Nanobody mutations against a Rhizobiaceae toxin

The surface this nanobody covers lies mostly near the N-terminus of its target, a toxin from Rhizobiaceae. It takes in the opening strand and the helix that follows, along with parts of a second helix and a later strand.

Target sequence: MKFYRLSPLAEADIEQIWRYTFENWSSAQADRYIDDLFDAFELLADNPSMAQRGHGVTAGYRRYRVGHHLIFYKPAAGKGVEIIRILHEKSDMLRHLRFD

Starting nanobody: EVQLVESGGGLVQAGGSLRLSCAASGFTFSKYTMDWYRQAPGKQRVVVASILGMGITRYSNSVKGRFTISRDNAKNTVYLQMNSLKPEDTAVYYCAAGGYDDSGTYPEYWGQGTQVTVSS

All structures and binding effects here are predicted by computation, and none has been measured. Residues are numbered sequentially along each chain, not by an antibody scheme. Each mutant is made from, and compared with, the best design so far, called the reference. The first reference is the starting nanobody, which cannot be placed on the target with confidence.

1. Is the R58K mutant predicted to be worse at binding than the reference? Yes, worse. Lysine keeps the positive charge at this CDR2 position but gives up arginine's broad guanidinium group. Neither design has a reliable pose, so contacts cannot explain the loss.

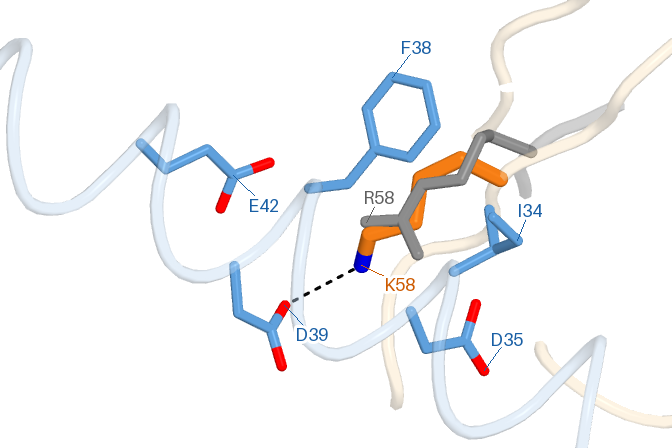
R58K near target D35, F38 and D39, with the old side chain gray, the new one orange and target residues blue. Here and below, any dashes link polar atoms that lie close in one sampled model; only those that persist from model to model count as bonds in the text.

2. Would G53F be a gain or a loss for predicted binding? Neither one. A large aromatic ring replaces a flexible CDR2 glycine, but the binding geometry is uncertain before and after. The reference keeps its glycine.

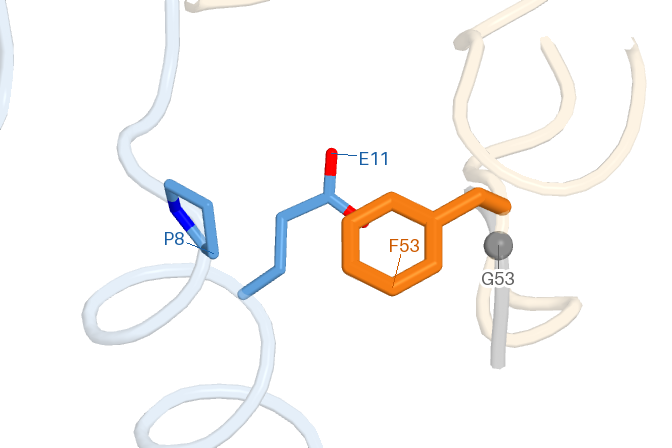
G53F with target P8 and E11.

3. Is the R58L mutant expected to be worse at binding the target than the reference? Yes, it is worse. Again there is no dependable pose. Since both lysine and hydrophobic leucine fall short, arginine's particular reach and hydrogen bonding may matter here.

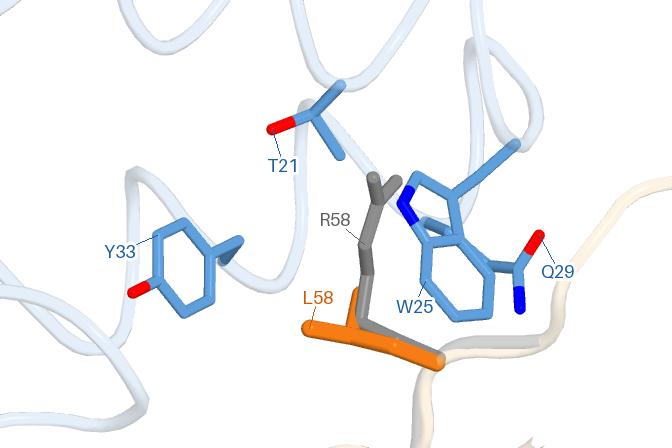
R58L with target T21, W25, Q29 and Y33, the old binder laid onto the new pose.

4. Of the M54K mutant and the reference, which is modelled to bind more tightly? The reference. The mutation puts a charge on a long, nonpolar CDR2 side chain, but without a trustworthy pose the cause of the loss stays open.

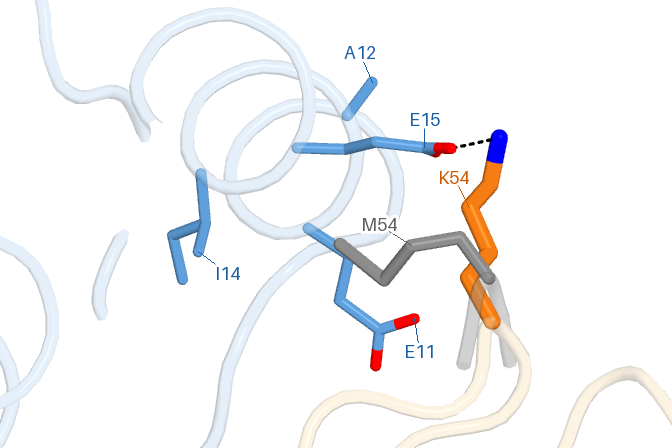
M54K with target E11, A12, I14 and E15.

5. True or false: D35E in the nanobody weakens predicted binding? True, it becomes weaker. This CDR1 residue stays acidic and grows by one methylene, which suggests that length matters, though neither design offers reliable contacts to confirm it.

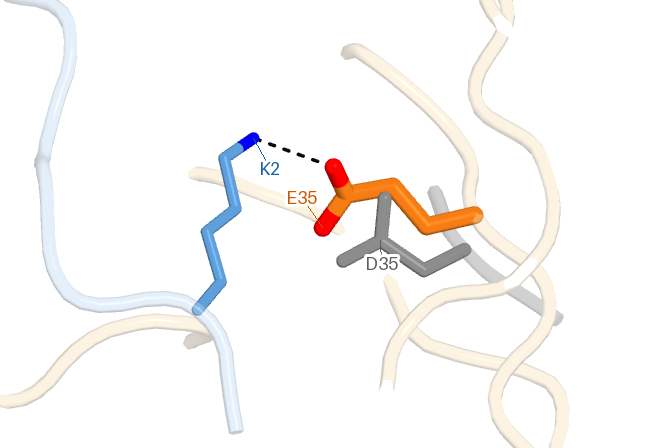
The nanobody's D35E with target K2.

6. Is the I56F mutant computed to bind worse than the reference? No, they're comparable. One hydrophobic CDR2 side chain replaces another, the nanobody's placement remains unsettled, and isoleucine stays.

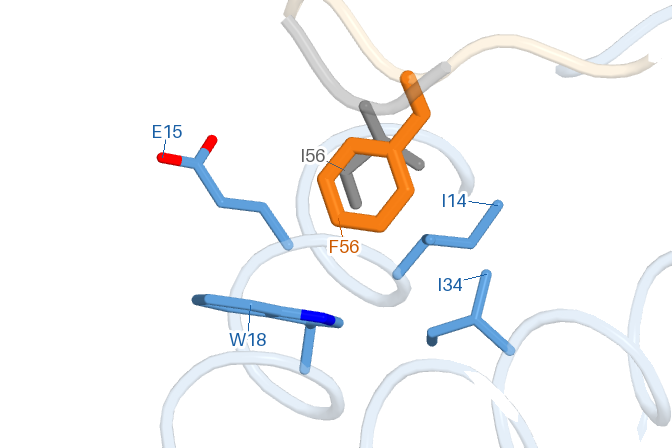
I56F with target I14, E15, W18 and I34.

7. Would D102S be a predicted gain or loss for binding? Neither. With this CDR3 charge removed, the mutant settles into a pose with a backbone hydrogen bond between its S102 and target R5. The clearer pose brings no evident advantage, and the mutation is not kept.

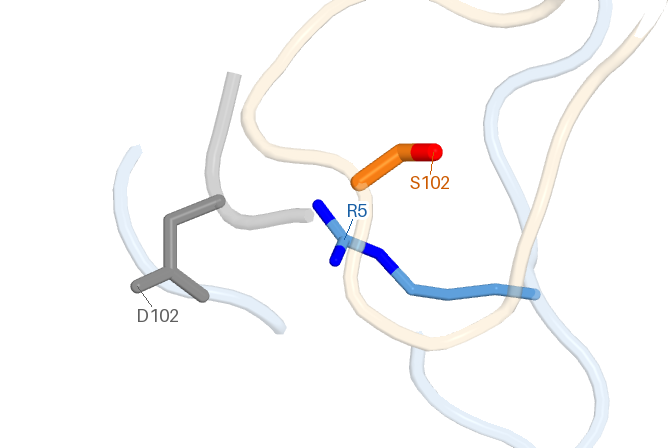
D102S with target R5, the old binder laid onto the new pose.

8. Is the M54V mutant predicted to be worse at binding the target than the reference? No, it is better, and it becomes the reference. Where the methionine design has no reliable pose, valine rests against target E11 and E15 on the first helix. Lysine's poor showing at this position suggests that compact packing against the glutamates' carbon stems counts for more than an opposite charge.

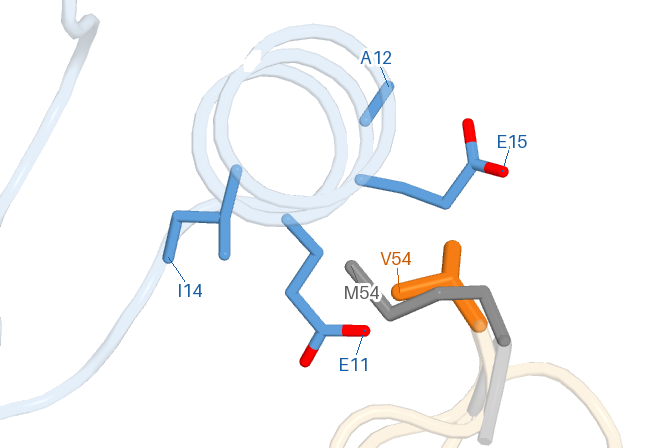
M54V with target E11, A12, I14 and E15.

9. Which is expected to bind more tightly, the G99E mutant or the reference? The reference, by a wide margin. G99 in CDR3 makes a backbone hydrogen bond to target R5, while the mutant can no longer be placed confidently. Glutamate might seem a natural partner for arginine, but the loop may need glycine's small size or flexibility.

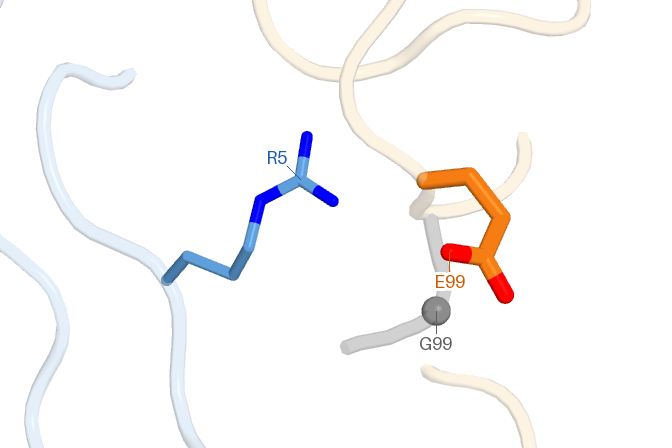
G99E with target R5, the mutant laid onto the earlier design's pose.

10. True or false: T33Y makes the nanobody a weaker binder in the predictions? True. T33 in CDR1 hydrogen bonds to target E11, and with tyrosine the pose becomes uncertain. Both side chains carry a hydroxyl, but the bulky ring probably cannot put it in the same place.

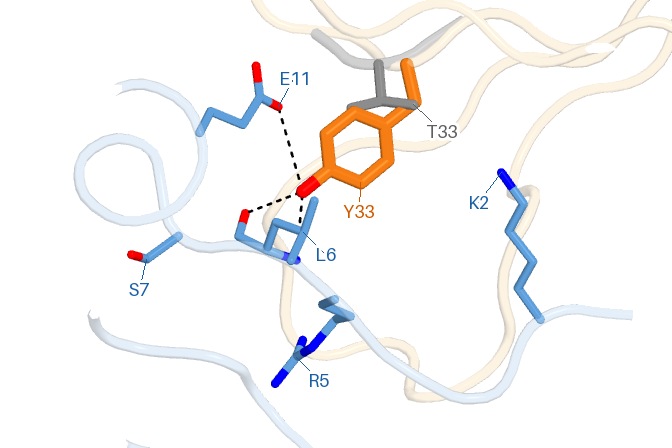
T33Y with target K2, R5, L6, S7 and E11.

11. Is the G99Q mutant modelled as worse at binding than the reference? Yes, far worse. The pose with the backbone bond to target R5 again gives way to an uncertain one. Neutral glutamine fails as glutamate does, pointing to size or backbone shape more than charge.

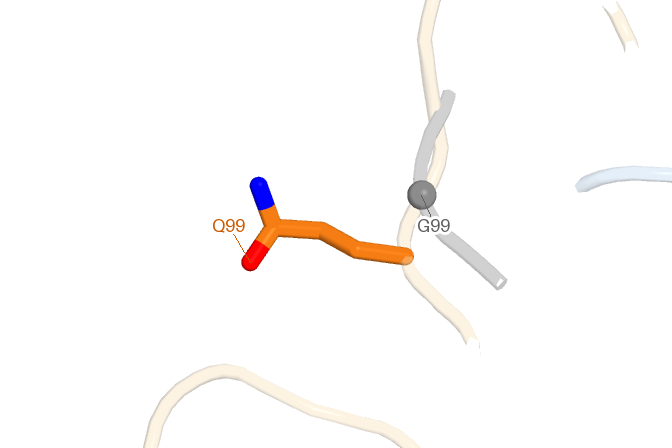
G99Q, with no target residue close enough to be drawn.

12. Would L52Y be a gain or a loss for computed binding? A gain, and it is carried forward. Tyrosine preserves this CDR2 leucine's packing against target L6, E11 and F38 and adds hydrogen bonds to target K2 and Y4. A ring with a polar tip seems to suit this partly hydrophobic, partly polar patch. Meanwhile the nanobody's I56 trades target W18 for F38, and its G99 loses the bond to target R5, so that bond alone is unlikely to explain glycine's value.

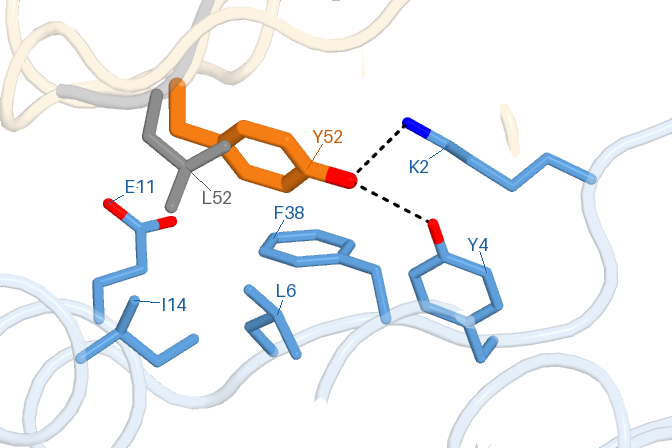
L52Y with target K2, Y4, L6, E11 and F38.

13. Is the G104R mutant predicted to bind the target worse than the reference? Yes, it is worse. This CDR3 glycine only grazes target R5 and A77. In the mutant, nanobody R104 and D102 form backbone hydrogen bonds to R5, and T105 meets target F3 and Y4. However, nanobody Y106 loses its packing against target K2 and R5, which may outweigh the additions.

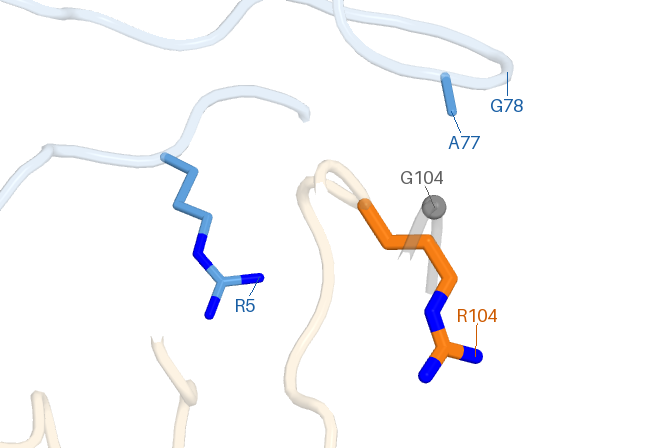
G104R with target R5, A77 and G78.

14. Between the G53N mutant and the reference, which has the tighter predicted binding? Neither; they look equivalent, and glycine stays. Both residues make a backbone hydrogen bond to target E11. A contact that needs no particular side chain would also fit the earlier tolerance of phenylalanine.

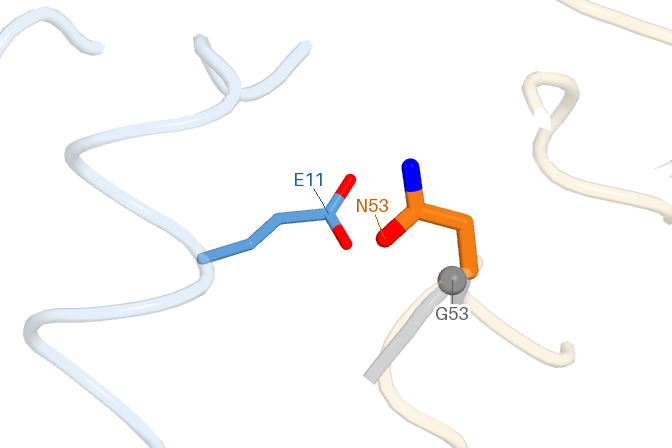
G53N with target E11.

15. True or false: P107Y is expected to weaken binding? False, predicted binding strengthens, and this mutant becomes the reference. The CDR3 proline only brushes target M1, and tyrosine has no consistent target contact. Elsewhere, nanobody T33 shows its hydrogen bond to target E11 again, while Y100 loses packing against target R5 and L6, and Y106 against target K2. These shifts do not clearly explain the gain; removing proline's backbone constraint may let the loop sit better.

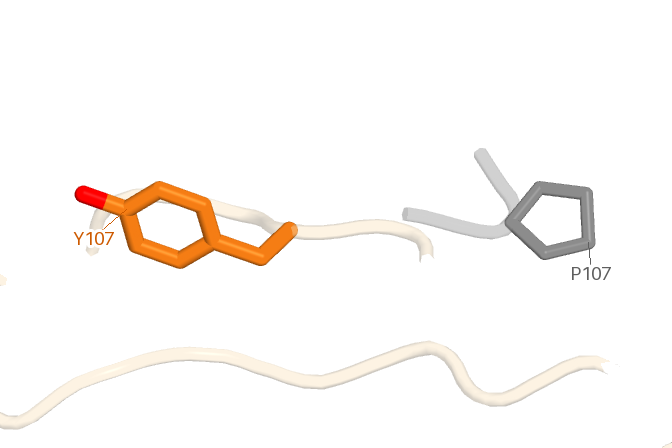
P107Y, the old binder laid onto the new pose, with no target residue near enough to be drawn.

16. Is the Y100K mutant computed to be worse at binding than the reference? Yes, much worse. Y100 in CDR3 lies against target S7 and P8 and hydrogen bonds to target E82. Lysine forms a salt bridge with E82 but gives up the packing, and the nanobody's framework Y37 loses its hydrogen bond to the backbone of target K2. The charge pair apparently cannot replace the ring.

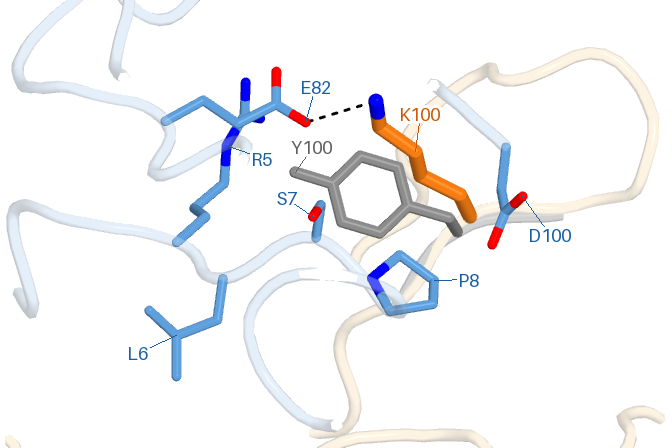
Y100K with target R5, S7, P8 and E82.

17. Would Y52V be a gain or a loss for modelled binding? A loss. In the current reference, Y52 packs against target L6, E11 and F38, whereas valine reaches only F38. Nanobody T33 loses its bond to target E11, and I56 its contact with target I14. Nanobody R58 gains salt bridges with target D39 and E42, and Y100 touches target R5 again, but these seem not to compensate for an underfilled patch.

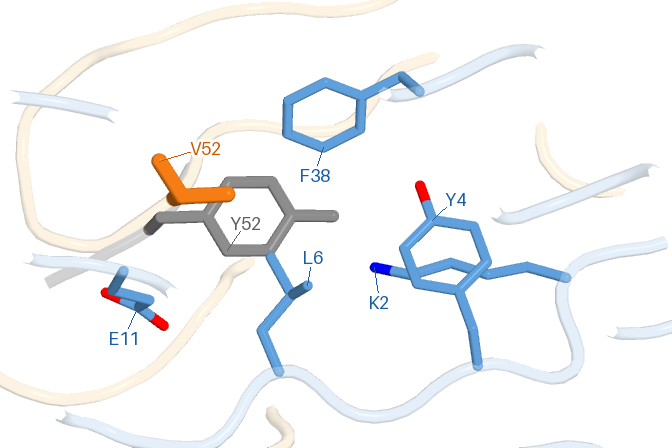
Y52V with target L6, E11 and F38.

18. Is the Y100Q mutant predicted to be worse at binding the target than the reference? Yes, it is far worse. Glutamine retains the hydrogen bond to target E82 and the contact with P8, losing only S7. That small change hardly accounts for so large a drop, but together with the lysine result it suggests that the broad aromatic face is what matters.

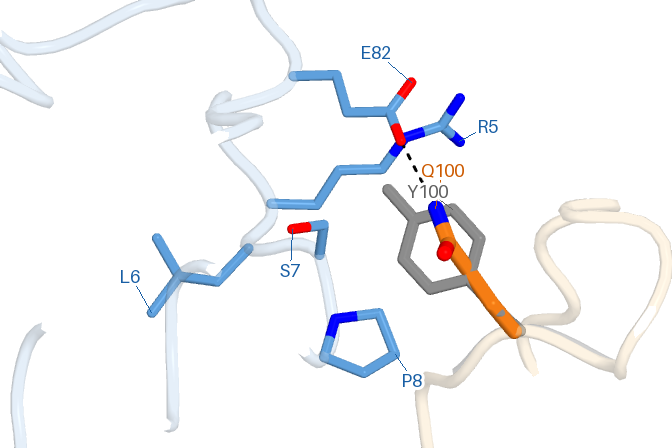
Y100Q with target R5, S7, P8 and E82.

The best design overall is L52Y + M54V + P107Y. It is predicted to bind far better than the starting nanobody, and its interface is modelled with moderate confidence.

Final nanobody: EVQLVESGGGLVQAGGSLRLSCAASGFTFSKYTMDWYRQAPGKQRVVVASIYGVGITRYSNSVKGRFTISRDNAKNTVYLQMNSLKPEDTAVYYCAAGGYDDSGTYYEYWGQGTQVTVSS

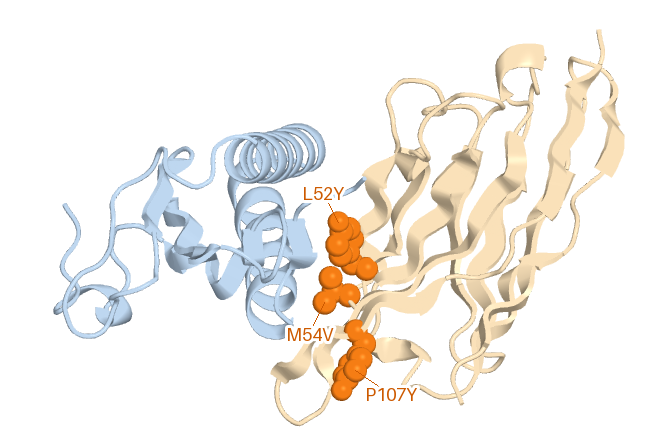
The whole final complex, with the target pale blue, the nanobody pale orange and the side chains that differ from the start as orange spheres.

Against this target, the predictions favor a CDR2 that packs closely. That means tyrosine at 52 over target L6, E11 and F38, compact valine at 54 against target E11 and E15, and a hydrophobic residue at 56, where isoleucine meets target I14 and F38. They also favor arginine at 58, which in the final model lies against target F38 and forms a salt bridge with target D35.

In CDR1 they favor short polar side chains, with T33 bonding to target E11 and the nanobody's own D35 pairing with target K2. Nanobody Y37 and S50 also hydrogen bond to that lysine, the former through the lysine's backbone. In CDR3 they favor glycine at 99, tyrosine at 100 spanning target S7, P8 and E82, and tyrosine over proline at 107, while Y106 rests on target R5. Nanobody positions 53 and 102 tolerate the replacements tried.

The predictions argue most strongly against adding a long side chain at 99 or removing the ring at 100. They also disfavor bulk at 33, a small residue at 52, and positive charge at 54 or 104. On this surface, a new salt bridge or hydrogen bond does not by itself promise better predicted binding, especially when packing is lost in exchange.